A nanobody against restriction endonuclease fold toxin 9

A leucine on a strand of bacterial restriction endonuclease fold toxin 9 offers a binder both a backbone to pair with and a nonpolar side chain to lean on. Beside that strand runs a lysine-rich helix.

Target sequence: MEIRWLIFYVIEPFKSGSILNYQIHKYIIRSKTYTKSSLKLGRQMHKQYMAHLHNPTKGRYKEYNEIPGIRPDFVDFNTGTIYELKPYNPRAIAQGKRQLKKYKRIFEQERGGKWKTVLHVY

Starting nanobody: QVQLVESGGGLVQAGDSLRLACAASGITDNIKIMGWFRQAPGKEREYIARIYWESGAAYYADSVKGRYTISRDNAKNTAYLQMNSLKPEDTANYYCAASEIITNYTGEEFYDYWGQGTQVTVSS

Folding the sequences together gives this model.
């Protein structure tokens, strides 16, 4: 069974007034066909991941690097949400969970408040 | 610490409806997803449905789409699974699960908290 990463639709931004819509939850529930870990595919997927939402003046940061030692794939300061992208395989998913738990702790310590975490898989 | 307790299982006939409930207790304010899985005799546990806690958005496995509805009551920290048009092949132990991380991954290994299950038996 072919993996559906090409039709895996991470985020398509559109605005109606001020509303930012996140559509990732409307797309296909993946089968158990795993995505092999690949530097080339990983760079391609991360390059596109939430890139069109990057806007520091609006509090949205792709590959946020202002905290030494971590670089979350995307941070939205308006919603208090930290995002990570991993290929759909058990090892990468477990790593993503560990990374997000670490990021949540660090962000809550550094900036206060409650922070949400999102793991996307391709 | 989160504890999940399922209820509402039982013996019904094909074509009947049944509503399961999953009550969460303990430190529940970080729960972001609640889901349902089932395990029929001799089979692996399979994903059925999940609901995102804040938005109420619901998603379903193809095997139950159109027949099952997941919902939640934030005030009671309870998720519900309404099962309609039940078939003998729906006979299984039904498990509730919860996660504190939002994801589009449906594998059971992602969920950290699990109930003990409630048996649903559908006779022909």

The leucine is target Leu119, and the starting nanobody meets it and its neighbours mainly through CDR3. Residues are numbered sequentially along each chain, not by an antibody scheme. The structures and changes in binding described here are all predictions, not measurements. Each mutant is made from, and compared with, the best design so far, called the working design.

1. Ile101Val, in CDR3, is expected to be a far weaker binder. Binder Ile101 rests against target Lys97, Leu100, Lys101 and Thr117, between helix and strand. Valine is only a methylene shorter, yet the mutant cannot be placed reliably on the target, which suggests that the full reach of isoleucine matters.

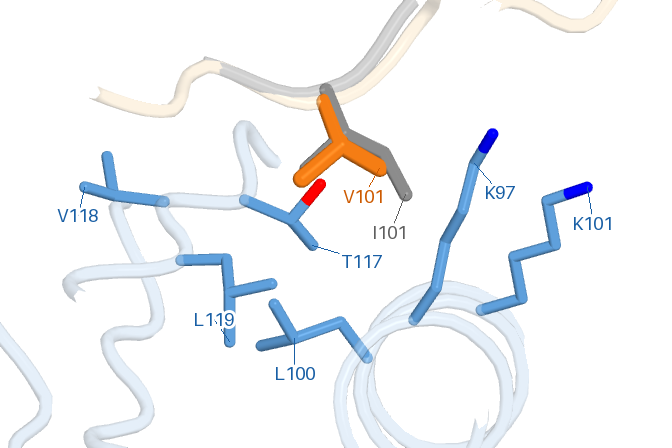
Ile101Val, with the old side chain gray, the new one orange, and target Lys97, Leu100, Lys101, Thr117 and Leu119 blue. Dashes in these pictures mark polar contacts in a single prediction; the text counts only contacts that most of the models share.

2. Ser99Thr, also in CDR3, makes the nanobody much less likely to bind, by the model. Ser99 has no lasting contact with the target, and the mutant yields no dependable complex, so the contacts do not explain the loss.

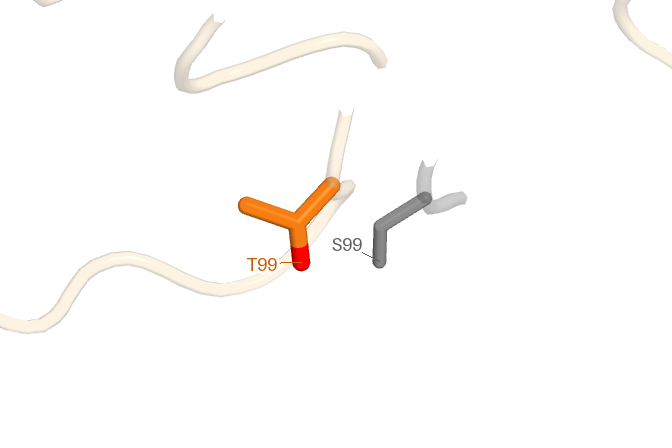
Ser99Thr, with no target residue near enough to be drawn.

3. With Asn104Glu/Tyr105Ser in CDR3, a far weaker binder is expected. Binder Asn104 lies against target His120 and hydrogen-bonds to the Val121 backbone, while binder Tyr105 covers target Tyr88, Ile93 and Val121. The mutant adds a charge, drops an aromatic ring and has no settled binding mode. Neither mutation can be blamed separately.

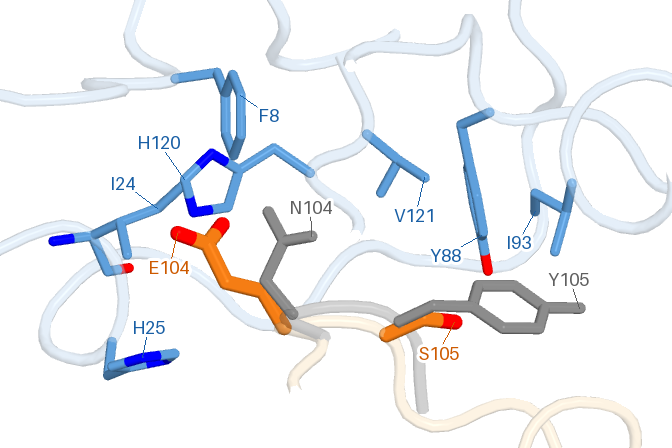
Asn104Glu/Tyr105Ser overlaid on the earlier pose, near target Tyr88, Ile93, His120 and Val121.

4. Ser99Thr/Asn104Glu is more likely to bind, by the model, and becomes the working design. Neither new residue holds a steady contact, but the nanobody shifts. Binder Ile101 trades target Lys101 for Leu119, and binder Tyr105 reaches target His120. Binder Ile102 meets target Lys116 but loses its backbone bond to Leu119, and binder Glu54 loses its salt bridge to Lys116. Since Ser99Thr alone does badly, the gain presumably comes from Glu104 or from the combination.

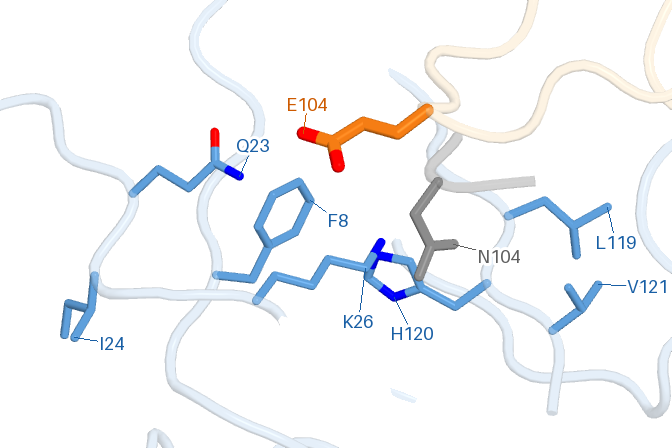
Asn104Glu, with target Lys26, Leu119, His120 and Val121 among the residues shown.

5. Asn30Asp, in CDR1, gives what is expected to be a stronger binder and is carried forward. The asparagine only grazes target Lys104 and Lys114, whereas the aspartate forms salt bridges with both. That attraction seems to outweigh the like charge of nearby target Glu108. The pose also moves, restoring the backbone bond between binder Ile102 and target Leu119.

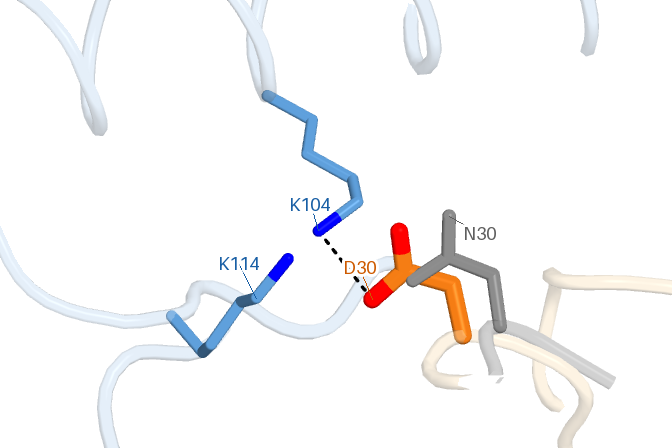
Asn30Asp beside target Lys104 and Lys114.

6. By the model, Glu104Leu in CDR3 is far less likely to bind. Binder Glu104 has no steady partner to lose, yet with leucine the complex becomes uncertain. The position may prefer a polar or acidic side chain, but no contact shows why.

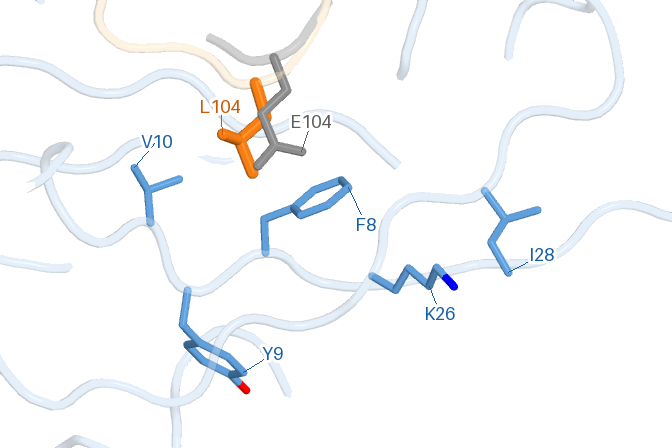
Glu104Leu with target Phe8, Tyr9, Val10, Lys26 and Ile28.

7. Phe110Pro, further along CDR3, is expected to be a much weaker binder. In the working design the ring sits on a largely nonpolar patch formed by target Tyr88, Ile93, Leu119 and Val121. Proline offers much less surface and constrains the backbone, either of which could explain why no reliable complex emerges.

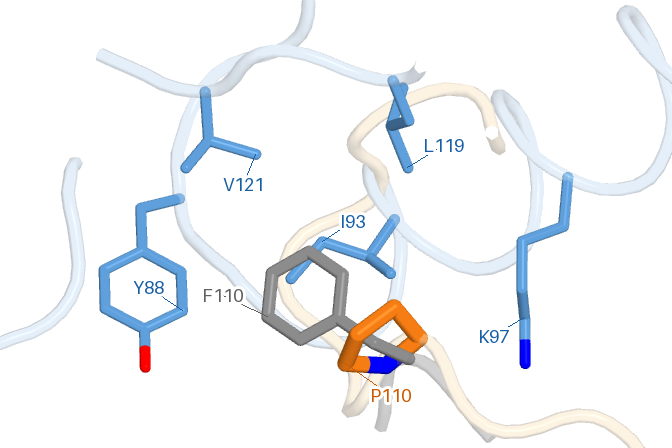
Phe110Pro overlaid on the earlier pose, with target Tyr88, Ile93, Lys97, Leu119 and Val121.

8. Asp30Pro/Tyr105Arg, spanning CDR1 and CDR3, leaves the nanobody far less likely to bind, by the model. Proline removes the carboxylate that pairs with target Lys104 and Lys114. Arginine puts a positive charge where tyrosine touches target Val121 and bonds to its backbone. The mutant has no clear placement. Both changes plausibly suit a lysine-rich site poorly, but their effects cannot be separated.

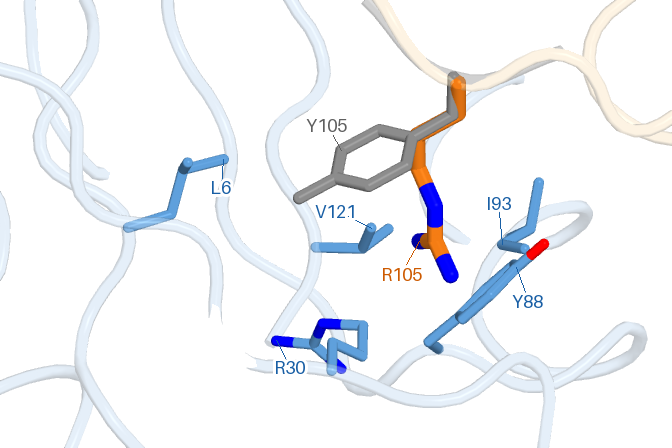
Tyr105Arg overlaid on the earlier pose, with target Leu6, Arg30, Tyr88, Ile93 and Val121.

9. Glu104Asn restores a starting residue in CDR3 and is expected to give a weaker binder. Where glutamate has no steady contact, asparagine brushes target Leu119 and Val121. In the shifted pose, binder Thr103 bonds to the target Leu119 backbone and binder Ile101 exchanges Leu119 for Thr117, while binder Ile102 and Glu109 lose contacts with target Lys116 and Tyr34, respectively. This isolates a benefit of Glu104, perhaps through its charge or the way the loop sits.

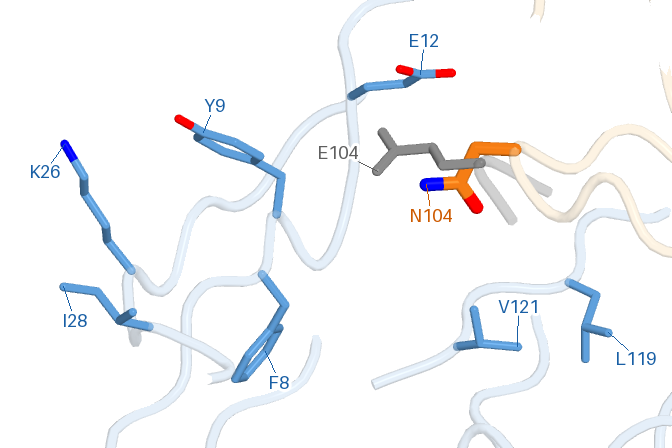
Glu104Asn with target Phe8, Lys26, Ile28, Leu119 and Val121.

10. The CDR3 mutant Glu109Trp is less likely to bind, by the model. Both residues hydrogen-bond to target Tyr34, lie against Pro90 and Ile93, and bond through their backbone to Lys97. The unchanged contacts leave the result unexplained, though the lost negative charge may contribute.

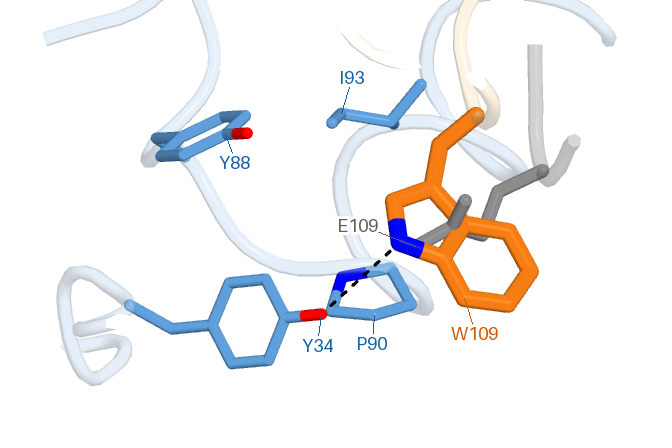
Glu109Trp beside target Tyr34, Tyr88, Pro90 and Ile93.

11. Lys32Glu, in CDR1, is expected to be a stronger binder and joins the working design. Either side chain makes only glancing contact with target Lys116, but reversing the charge probably turns repulsion into attraction. As the nanobody shifts, binder Glu54 regains its salt bridge with Lys116 and binder Glu109 settles against target Tyr88.

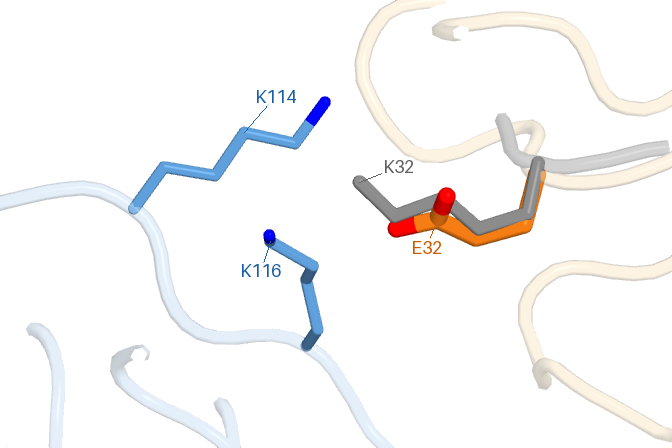
Lys32Glu near target Lys114 and Lys116.

12. Tyr105Ser, in CDR3, is more likely to bind, by the model, and is kept. Tyrosine lies against target His120 and Val121 and bonds to the Val121 backbone, while serine merely skims Tyr88 and Val121. The pose adjusts: binder Glu109 moves from target Tyr88 onto Tyr34 and Pro90, and the salt bridge from binder Glu54 goes again. The smaller residue may let the loop seat better. The same mutation is part of the poor mutant 3, so its value appears to depend on the surrounding sequence.

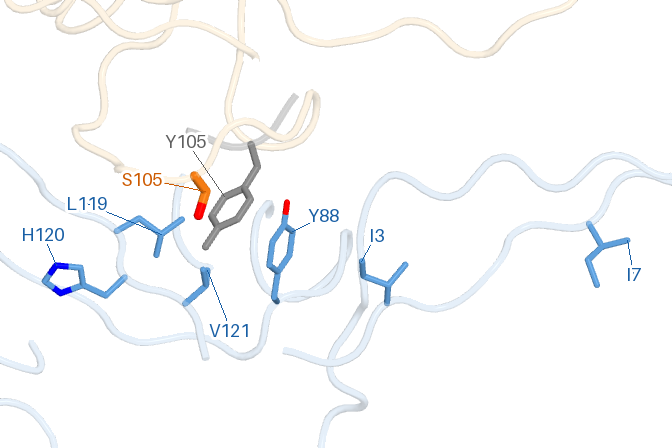
Tyr105Ser with target Tyr88, Leu119, His120 and Val121.

13. From Phe110Arg in CDR3, a far weaker binder is expected. Of the target patch under the ring, arginine keeps Ile93 but gives up Tyr88, Leu119 and Val121, and binder Glu109 comes away from target Tyr34 and Pro90. Binder Glu32 and Glu54 gain salt bridges with target Lys116 in the new pose, which apparently cannot make up for the lost packing.

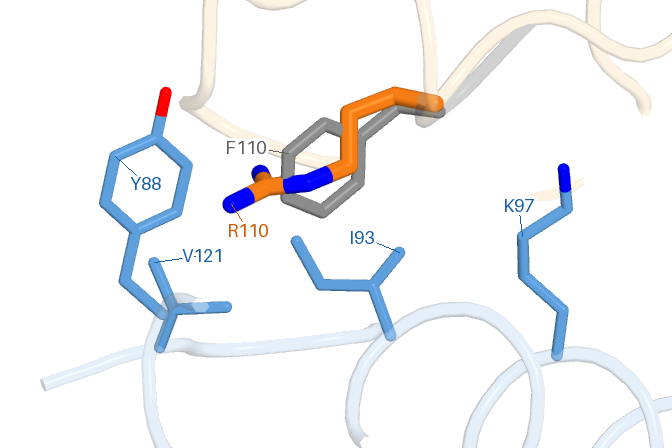
Phe110Arg, with the old binder overlaid on the new pose, near target Tyr88, Ile93, Lys97 and Val121.

14. Glu54Tyr/Gly107Val, in CDR2 and CDR3, is much less likely to bind, by the model. Binder Glu54 lightly touches target Lys116, and tyrosine finds no steady partner. Valine presses on target Tyr88, which glycine hardly reaches, but binder Phe110 loses Tyr88 as the pose moves, even as binder Ile101 gains target Leu100 and Val118. The lost charge, crowding at Tyr88 or a stiffer loop could each be responsible.

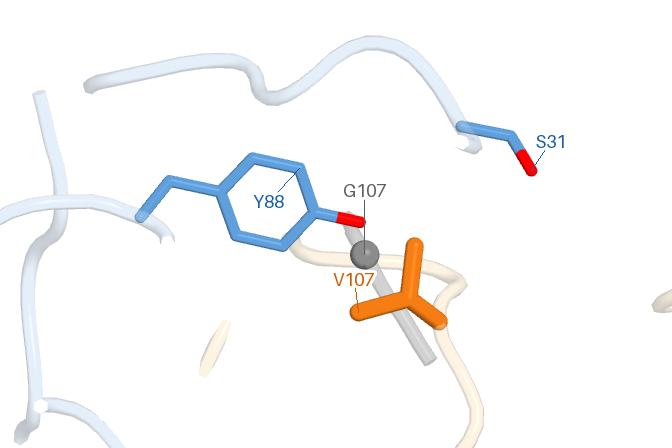
Gly107Val with target Ser31 and Tyr88.

15. Asp112Ala, near the end of CDR3, is expected to be a far weaker binder. Binder Asp112 forms a salt bridge with target Lys97, which alanine cannot do, and the mutant has no trustworthy pose. The ion pair probably anchors this end of the loop to the helix.

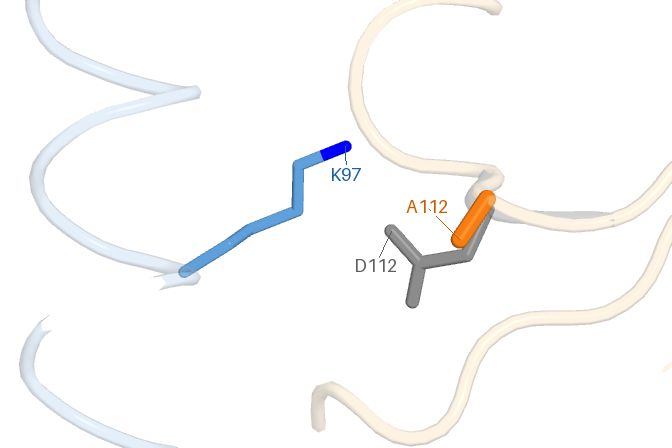
Asp112Ala overlaid on the earlier pose, beside target Lys97.

The best design overall is mutant 12, which carries Asn30Asp/Lys32Glu/Ser99Thr/Asn104Glu/Tyr105Ser. It is expected to be a far stronger binder than the starting nanobody, and its interface is predicted with confidence.

Final sequence: QVQLVESGGGLVQAGDSLRLACAASGITDDIEIMGWFRQAPGKEREYIARIYWESGAAYYADSVKGRYTISRDNAKNTAYLQMNSLKPEDTANYYCAATEIITESTGEEFYDYWGQGTQVTVSS

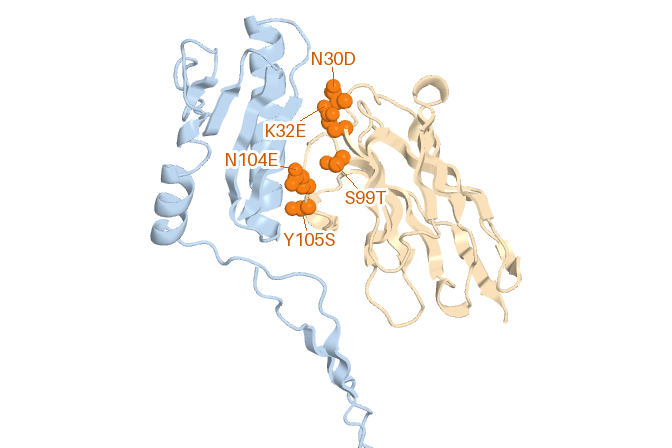
The whole final complex, with the target pale blue, the binder pale orange and the side chains that differ from the start as orange spheres.

The predictions favor a binder whose CDR3 lays a nonpolar core along the target strand. Binder Ile102 pairs backbone to backbone with target Thr117 and Leu119, supported by a backbone bond from binder Glu100 to Thr117. Binder position 101 favors isoleucine over the shorter valine, against target Lys97 and Leu119. Binder position 110 favors phenylalanine, spread over target Tyr88, Ile93, Leu119 and Val121.

Around this core, the predictions favor acidic side chains toward the target's lysines: binder Asp112 at Lys97, Asp30 at Lys104 and Lys114, and Glu32 near Lys116. Glutamate is also preferred at binder position 109, by target Tyr34, Pro90 and Ile93, and at binder position 104, despite having no steady contact there. Serine suits binder position 105 once the other retained mutations are present. The changes to avoid, by the model, are shortening binder Ile101, replacing Phe110 with proline or arginine, introducing Thr99 on its own, and exchanging these acidic residues for neutral ones.